Engineer: How does a nanobody hold on to a surface where acidic and basic side chains sit close together, beside a glycine-rich stretch that offers mostly backbone? That is the problem at this site on an Asp/Glu/hydantoin racemase from Prevotella.

The target sequence is: MKHVICVHTAMALVEPLTKLFAELMPEVNVNHIADSSLIKEVIANNEVTPAVRRRLQAYYNAAADAGADVVFNTCSSVGDVADYGNQYARIPVFRIDQPMAAEAVAKYDRIGVISTLPTTLDPTCRLLQNEARKAGRAVTLVEGLADGAFAAGQSGDGETHDRLIAEAAGRIASQVDAFVLAQGSMARMEQRLSELTGKPVLSSPVLGVKGLRKFLGL

The starting nanobody is: QVQLQESGGGLVQPGGSLRLSCAASGDLSKANYVGWYRQAPGHQRELVAVKFSKSDGLYTESVKGRFTISRDNARKMVYLQMNSLKPEDTAVYYCNAIKVTPGGYFFEDYDYWGQGTQVTVSS

Predicted complex (target, then binder):
């Protein structure tokens, strides 16, 4: 039985991903390492600090010590740490948003990047450009920050969270062929945003788990 | 539980106006947002407009500037004012309310739908 350890910078995705794995990949053992202070430090410093990087690497190593076959990195803001960790880790480190990025650049030329945090835009755009380069494609990225939506989601205000995301997508819809949702907290908006904008919308959790399943040879 | 019932459909000439009403049988103030969808014969149901509690409505491009969604939580009503109607607006119109609650996937949505009201714009 394959063993997946999800590494989180917040608590919000722990239970949703547990349920998603049970639905999409019930044949694997799933456990979680979560340090809820990490995203707070990234936000407070507006960057991924050396201390955050060291702590994430320690958690990747702890996952290997626990017998995991793969780390599932669930935070887009720290995606560069996962990429670095994957080069030197004892087990693979797989980004939740990599399959979404690969699909987006394979299919579309102008991609809107919707984020609820400023610290997620750059890592997500770098991921998309890297996937485009690997695929031999050129893409145009248009940024859409739903400022305030992350805080609304953390406080349980789903209406404000959804409204700010919808408004951000609407502002840039005429400039893009498709959207990617940079954070898992937006995933349930996928269909409604597509209906509202008339454009394809991709999110990371379902594509991420399906991509991980393929990566594991299942 | 919320039950929704639409009314106000009918036959209208191009350029005309109609106001659709949607009566809710439950506490509409607990619906995070409300919307209108439409379905023409042989087509998939499509979103027309969505309204959050305290914001302006959001509209698909084909109806912007012609349609206005509103809600009255105290009277448990959702409205769609349709102006400058075109034959392409002919469809069954459905009222929709969505309750978003915290759950296992951040928030779990519960969709409530009316049975629809026919709008026919003569060609």
């Amino acid at each position: 039985m394959k063993h997946v350890i999800c590494v989180h910078t917040a608590m919000a995705l722990v239970e949703p991903l547990t349920k998603l794995f049970a639905e999409l990949m019930p044949e694997v053992n799933v456990n979680h390492i979560a340090d809820s202070s990490l995203i707070k430090e990234v936000i407070a410093n507006n960057e991924v600090t050396p201390a955050v990087r060291r702590r994430l690497q320690a958690y990747y190593n702890a996952a290997a010590d626990a017998g995991a076959d793969v780390v599932f990195n669930t935070c887009s803001s720290v995606g560069d740490v996962a990429d670095y960790g994957n080069q030197y880790a004892r087990i693979p480190v797989f980004r939740i948003d990599q399959p979404m990025a690969a699909e987006a650049v394979a299919k579309y030329d102008r991609i809107g990047v919707i984020s609820t945090l400023p610290t997620t835009l750059d890592p997500t755009c770098r991921l998309l450009q890297n996937e485009a380069r690997k695929a031999g494609r050129a893409v145009t990225l248009v940024e859409g920050l739903a400022d305030g939506a992350f805080a609304a989601g953390q406080s349980g205000d789903g209406e404000t969270h959804d409204r700010l995301i919808a408004e951000a997508a609407g502002r840039i819809a005429s400039q893009v062929d498709a959207f990617v949702l940079a954070q898992g907290s937006m995933a349930r908006m996928e269909q409604r945003l597509s209906e509202l904008t008339g454009k394809p919308v991709l999110s990371s959790p379902v594509l991420g788990v399906k991509g991980l399943r393929k990566f594991l040879g299942l | 539980q919320v039950q929704l019932q639409e009314s106000g459909g009918g036959l209208v000439q191009p350029g005309g106006s109609l106001r659709l009403s949607c009566a809710a049988s439950g506490d509409l103030s607990k619906a995070n947002y409300v919307g209108w969808y439409r379905q023409a014969p042989g087509h998939q149901r499509e979103l027309v407009a969505v309204k959050f509690s305290k914001s302006d409505g959001l509209y698909t491009e084909s109806v912007k500037g012609r349609f206005t969604i509103s809600r009255d939580n105290a009277r448990k009503m959702v409205y769609l004012q349709m102006n400058s109607l075109k034959p392409e607006d002919t469809a069954v119109y459905y009222c929709n309310a969505i309750k978003v609650t915290p759950g296992g996937y951040f928030f779990e949505d519960y969709d409530y739908w009316g049975q629809g009201t026919q709008v026919t714009v003569s060609s």

Analyst: Every structure and shift in binding here comes from computation, and none is confirmed by measurement. Residues are numbered sequentially along each chain, not by an antibody scheme.

Engineer: With the starting design as the current lead, is binding lower or higher after F52W+D109T?

Analyst: Far lower, by prediction. In the lead, the binder's Phe52 in CDR2 lies against the target's Glu159, Asp162 and Arg163, and Asp109 in CDR3 forms salt bridges with target Arg188 and Arg192. The variant cannot be placed reliably. Added bulk and lost charge could both contribute.

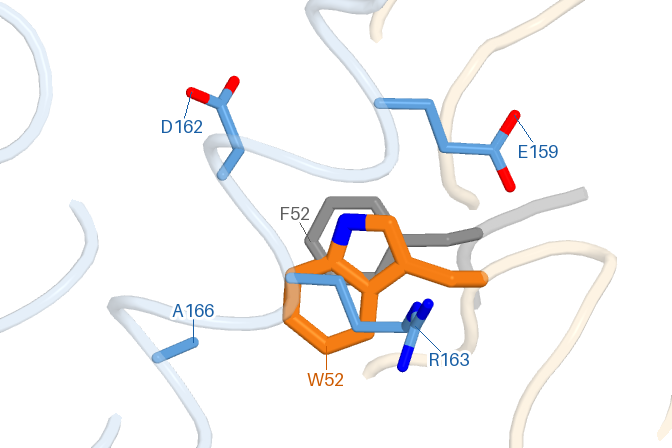
The F52W change beside target Glu159, Asp162 and Arg163, with the old side chain gray, the new one orange and target residues blue. Dashes in these pictures mark polar contacts in a single prediction; a bond that most other predictions lack is treated as absent in the text.

Engineer: Would F52W alone tighten or loosen the grip?

Analyst: Loosen it, the prediction says, though less than the pair does. There is no dependable pose, but I infer that the larger indole fits poorly against that target helix.

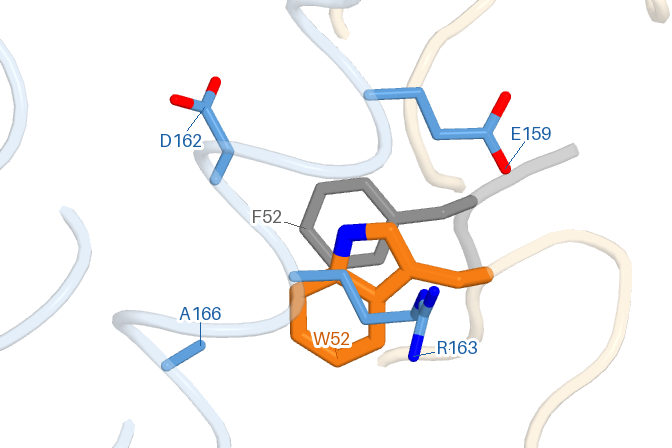
F52W with target Glu159, Asp162, Arg163 and Ala166.

Engineer: Does L58V leave binding unchanged?

Analyst: Yes, essentially, as modelled. Leucine and valine at this CDR2 position both rest on the target's Leu196, so the shorter hydrophobic side chain seems sufficient. With no gain, the lead keeps Leu58.

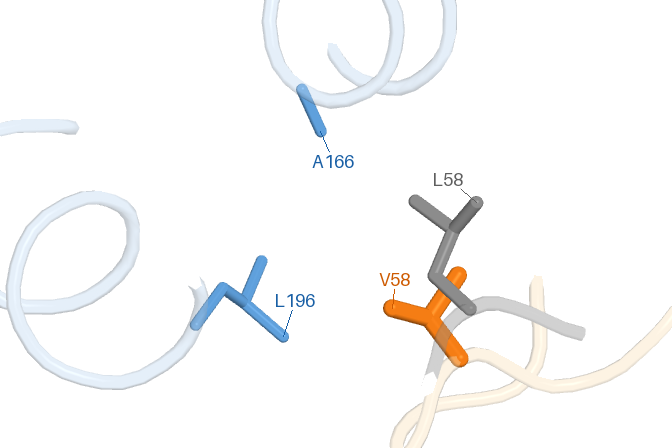
L58V near target Ala166 and Leu196.

Engineer: Is binding preserved in the F52Y variant?

Analyst: No, predicted binding is reduced. Tyrosine adds only a hydroxyl to the ring lying on the target helix. That group may be costly to accommodate, though no trustworthy pose shows why.

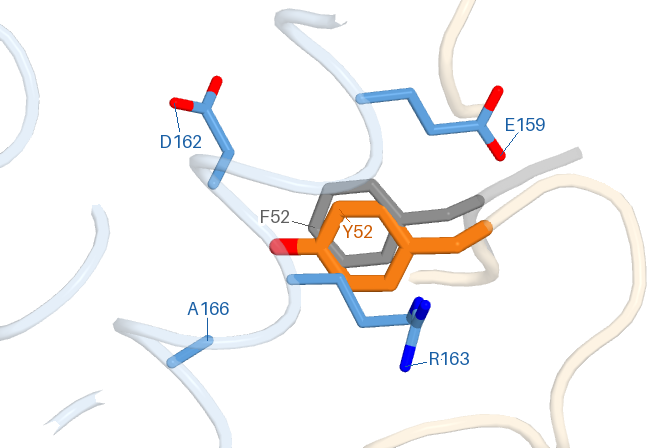
F52Y beside target Glu159, Asp162 and Arg163.

Engineer: Is binding lower or higher after Y33F+I98L?

Analyst: Much lower, as computed. The binder's Tyr33 in CDR1 touches target Asp162 and hydrogen-bonds to target Arg192, which Ile98 in CDR3 also contacts. Phenylalanine lacks the bonding hydroxyl, and leucine branches differently. The variant's placement is uncertain, and this step cannot separate the two effects.

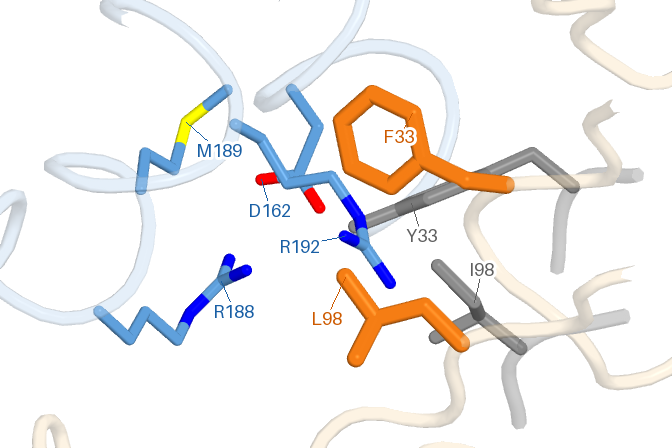
Y33F+I98L with target Asp162, Arg188 and Arg192.

Engineer: Would Y33L+V100L tighten or loosen the grip?

Analyst: It is expected to loosen it. The binder gives up the ring and hydroxyl of Tyr33, while Val100 in CDR3, which sits against target Arg188, grows larger. No reliable pose emerges, and neither change can be blamed alone.

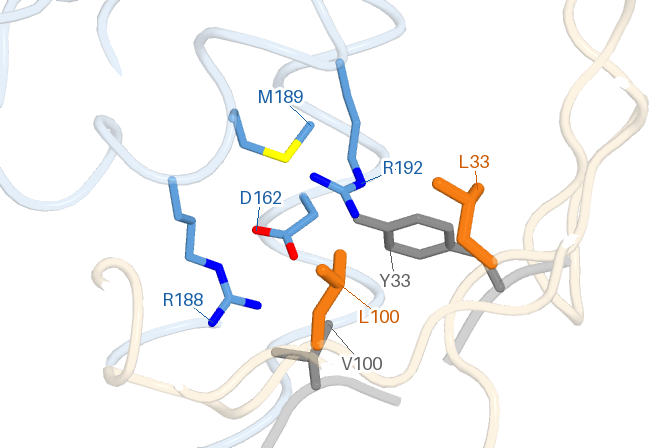
Y33L+V100L with target Asp162, Arg188 and Arg192.

Engineer: Does F106T leave binding unchanged?

Analyst: No, predicted binding goes up, and this becomes the current lead. Phe106 in CDR3 contacts target Ala12, Leu13 and Ser185, whereas threonine keeps only Ala12 of these. The binder's Tyr105 now settles on target Met11, its Val100 eases off target Arg188, and its Asp109 approaches the like-charged target Asp162. Perhaps the smaller residue lets the loop sit better overall.

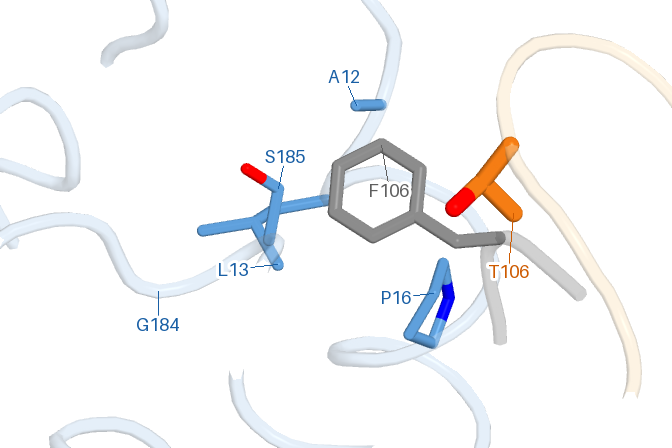
F106T near target Ala12, Leu13, Pro16 and Ser185.

Engineer: Is binding preserved when P102R+D111E is added?

Analyst: Preserved and improved in the prediction, so both CDR3 changes carry forward. The binder's Pro102 only grazes target Gly156, but arginine hydrogen-bonds to the backbone of target Gly153. A long donor suits exposed backbone. Meanwhile, the salt bridge from binder Asp111 to target Arg192 fades to a light touch with glutamate, and binder Phe107 gains contact with target His161. The new bond is a plausible cause, but neither change is isolated.

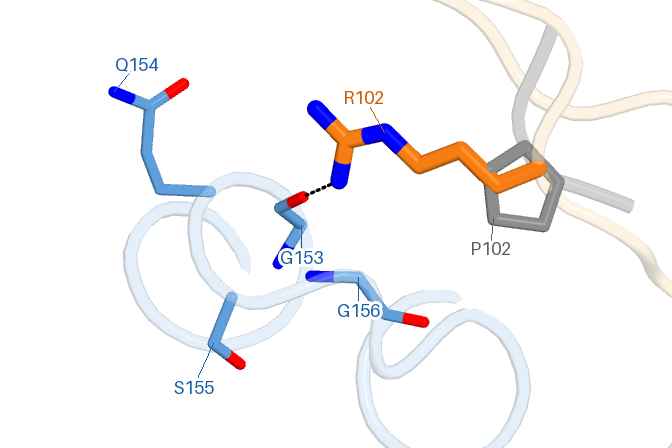
P102R beside target Gly153, Gln154, Ser155 and Gly156.

Engineer: On this lead, is binding lower or higher after F52Y?

Analyst: Lower again, as modelled. Here the binder's Phe52 meets target Asp162, Arg163 and Ala166, while tyrosine meets Glu159 in place of Ala166. The ring still makes contact, so I suspect this spot prefers one without a polar group.

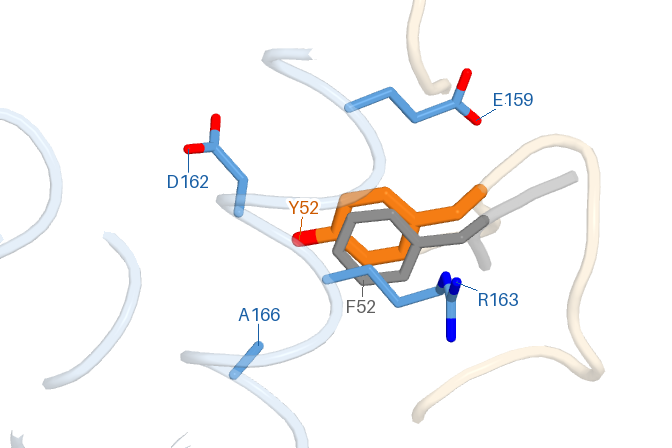
F52Y with target Glu159, Asp162, Arg163 and Ala166.

Engineer: Would S55P+T106S tighten or loosen the grip?

Analyst: Likely neither, by prediction, so the lead stands. Ser55 in CDR2 skims target Arg163 and Glu167, and proline makes no lasting contact. The binder's Thr106 rests on target Ala12 and Pro16 in this lead, and serine hardly reaches them. Binder Phe52 also loses target Ala166. These contacts appear to contribute little.

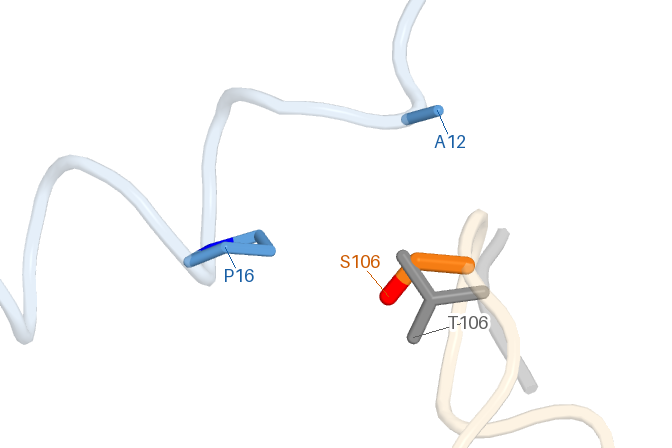
T106S near target Ala12 and Pro16.

Engineer: Does Y33L+I98V leave binding unchanged?

Analyst: Yes, computed binding is about level, and neither change is kept. Binder position 33 trades contact with target Asp162 for Arg192, which the shortened Val98 scarcely reaches. The framework's Tyr37 gains a hydrogen bond to that arginine, while binder Phe52 loses target Ala166. The new contacts may offset the losses.

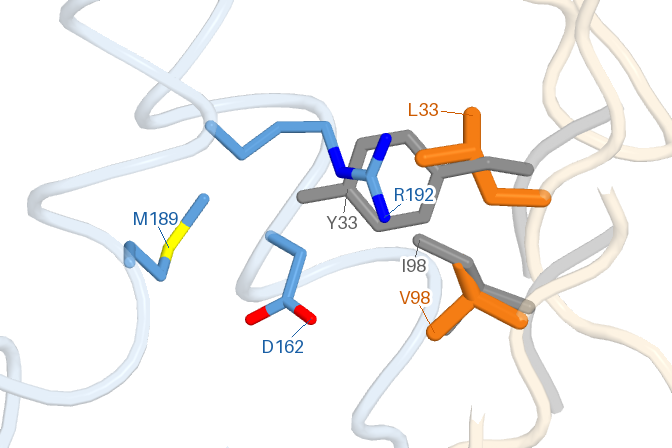
Y33L+I98V with target Asp162, Met189 and Arg192.

Engineer: Is binding preserved in the R102Y variant?

Analyst: Yes, essentially preserved, as predicted. The hydrogen bond to target Gly153 gives way to tyrosine lying against target Gly156. A flat ring on glycine may be a comparable way to use exposed backbone. The lead retains Arg102.

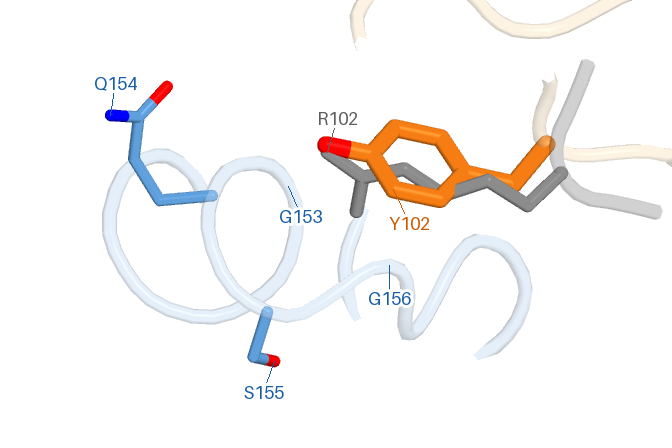
R102Y beside target Gly153 through Gly156.

Engineer: Is binding lower or higher after I98V alone?

Analyst: Neither; it is modelled as essentially the same. Removing one methyl group leaves little contact with target Arg192, suggesting that close packing from this position matters little. The binder keeps Ile98.

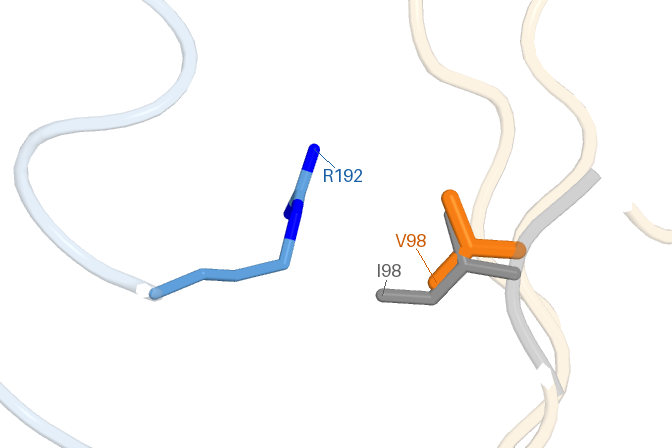
I98V next to target Arg192.

Engineer: Would F107K tighten or loosen the grip?

Analyst: Loosen it greatly, according to the prediction. Phe107 in CDR3 nestles among target Gly153, Gly156, Gly158, His161 and Arg188. The lysine variant has no convincing pose. It probably suffers from losing a flat face against the glycines and bringing positive charge near the arginine.

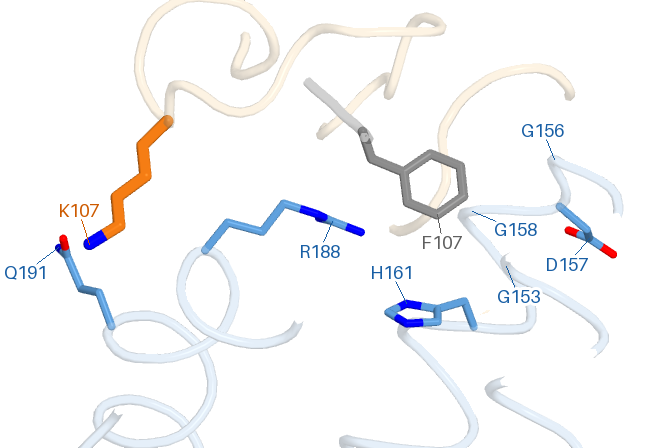
F107K laid onto the earlier design's pose, with target Gly153, Gly156, Gly158, His161 and Arg188.

Engineer: Does V100L leave binding unchanged?

Analyst: No, computed binding goes up, making this the current lead. The binder's Val100 only brushes target Gly158, Asp162 and Arg188, whereas leucine sits against Gly158, although binder Phe107 loses target His161. The extra reach may fill a gap. The earlier loss with Y33L+V100L could therefore reflect the partner change or the different background.

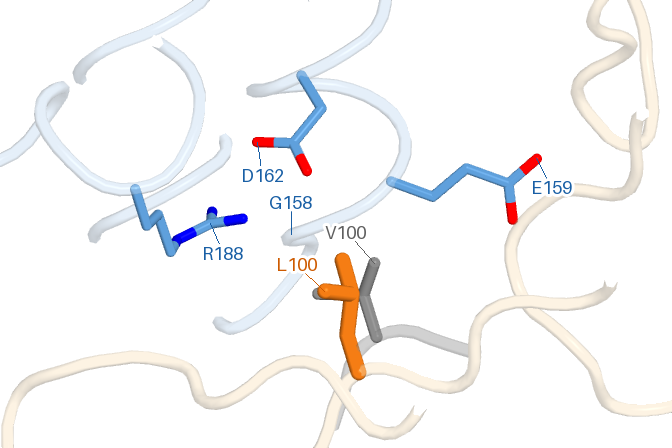
V100L near target Gly158, Asp162 and Arg188.

Engineer: Is binding preserved in the Y33I+F52H variant?

Analyst: No, it is predicted to fall sharply. In this lead, Tyr33 hydrogen-bonds to both target Asp162 and Arg192, which isoleucine's side chain cannot do. Histidine puts a smaller, polar ring in place of the binder's Phe52. With no settled pose, either or both could be responsible.

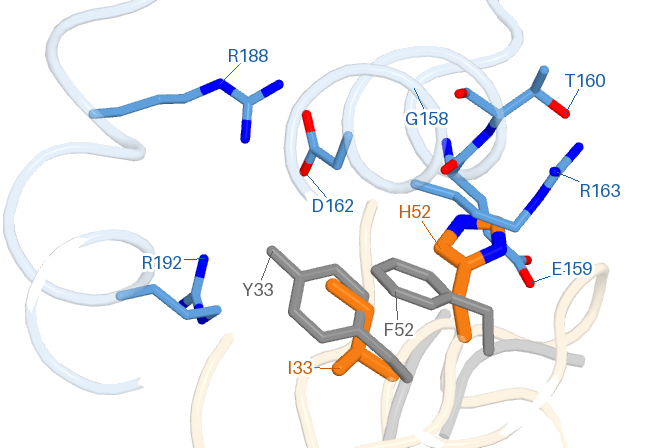
Y33I+F52H laid onto the earlier design's pose, with target Glu159, Asp162, Arg163 and Arg192.

Engineer: Is binding lower or higher after Y33L+F52Y?

Analyst: Far lower, as computed, and the variant cannot be positioned with confidence. Leucine forfeits the same hydrogen bonds, and F52Y is unfavorable by itself on earlier leads. The penalties may compound, since both binder positions meet target Asp162.

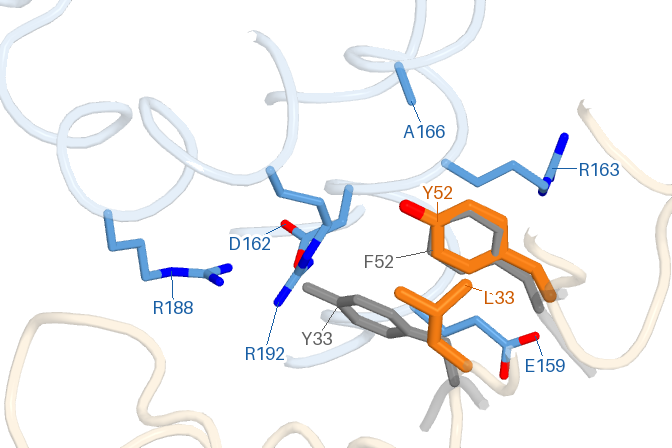
Y33L+F52Y with target Glu159, Asp162, Arg163 and Arg192.

Engineer: Which design comes out best overall?

Analyst: The one carrying V100L+P102R+F106T+D111E. Its predicted binding is far better than the starting design's, with moderate confidence in the modelled interface.

Its sequence is: QVQLQESGGGLVQPGGSLRLSCAASGDLSKANYVGWYRQAPGHQRELVAVKFSKSDGLYTESVKGRFTISRDNARKMVYLQMNSLKPEDTAVYYCNAIKLTRGGYTFEDYEYWGQGTQVTVSS

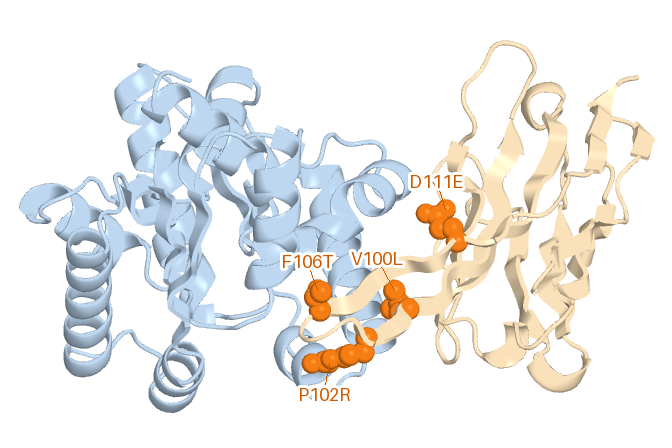
The whole final complex, with the target pale blue, the binder pale orange and side chains that differ from the start as orange spheres.

Engineer: What does this target want from a binder?

Analyst: Along the charged helices, the predictions favor phenylalanine at binder position 52, with Tyr33 bonding to target Asp162 and Arg192. Acidic binder residues meet the target's arginines: Asp109 pairs with Arg188 and Arg192, and Glu111 also bridges to Arg192 in the final model. The binder's Asn32 and Ser53 engage target Glu159, and its Tyr37 and Leu47 cover target Glu195, though no step tests those.

Against the glycine-rich stretch, they favor an aromatic ring at binder position 107, leucine at 100, and arginine or tyrosine at 102. A small residue at 106 does well, with the neighboring Tyr105 on target Met11. Binder positions 58 and 98 tolerate valine.

They argue against tryptophan or tyrosine at 52 and lysine at 107. Replacing the binder's Tyr33 or Asp109 looks risky, but that evidence comes only from paired changes, and one pair containing Y33L is tolerated.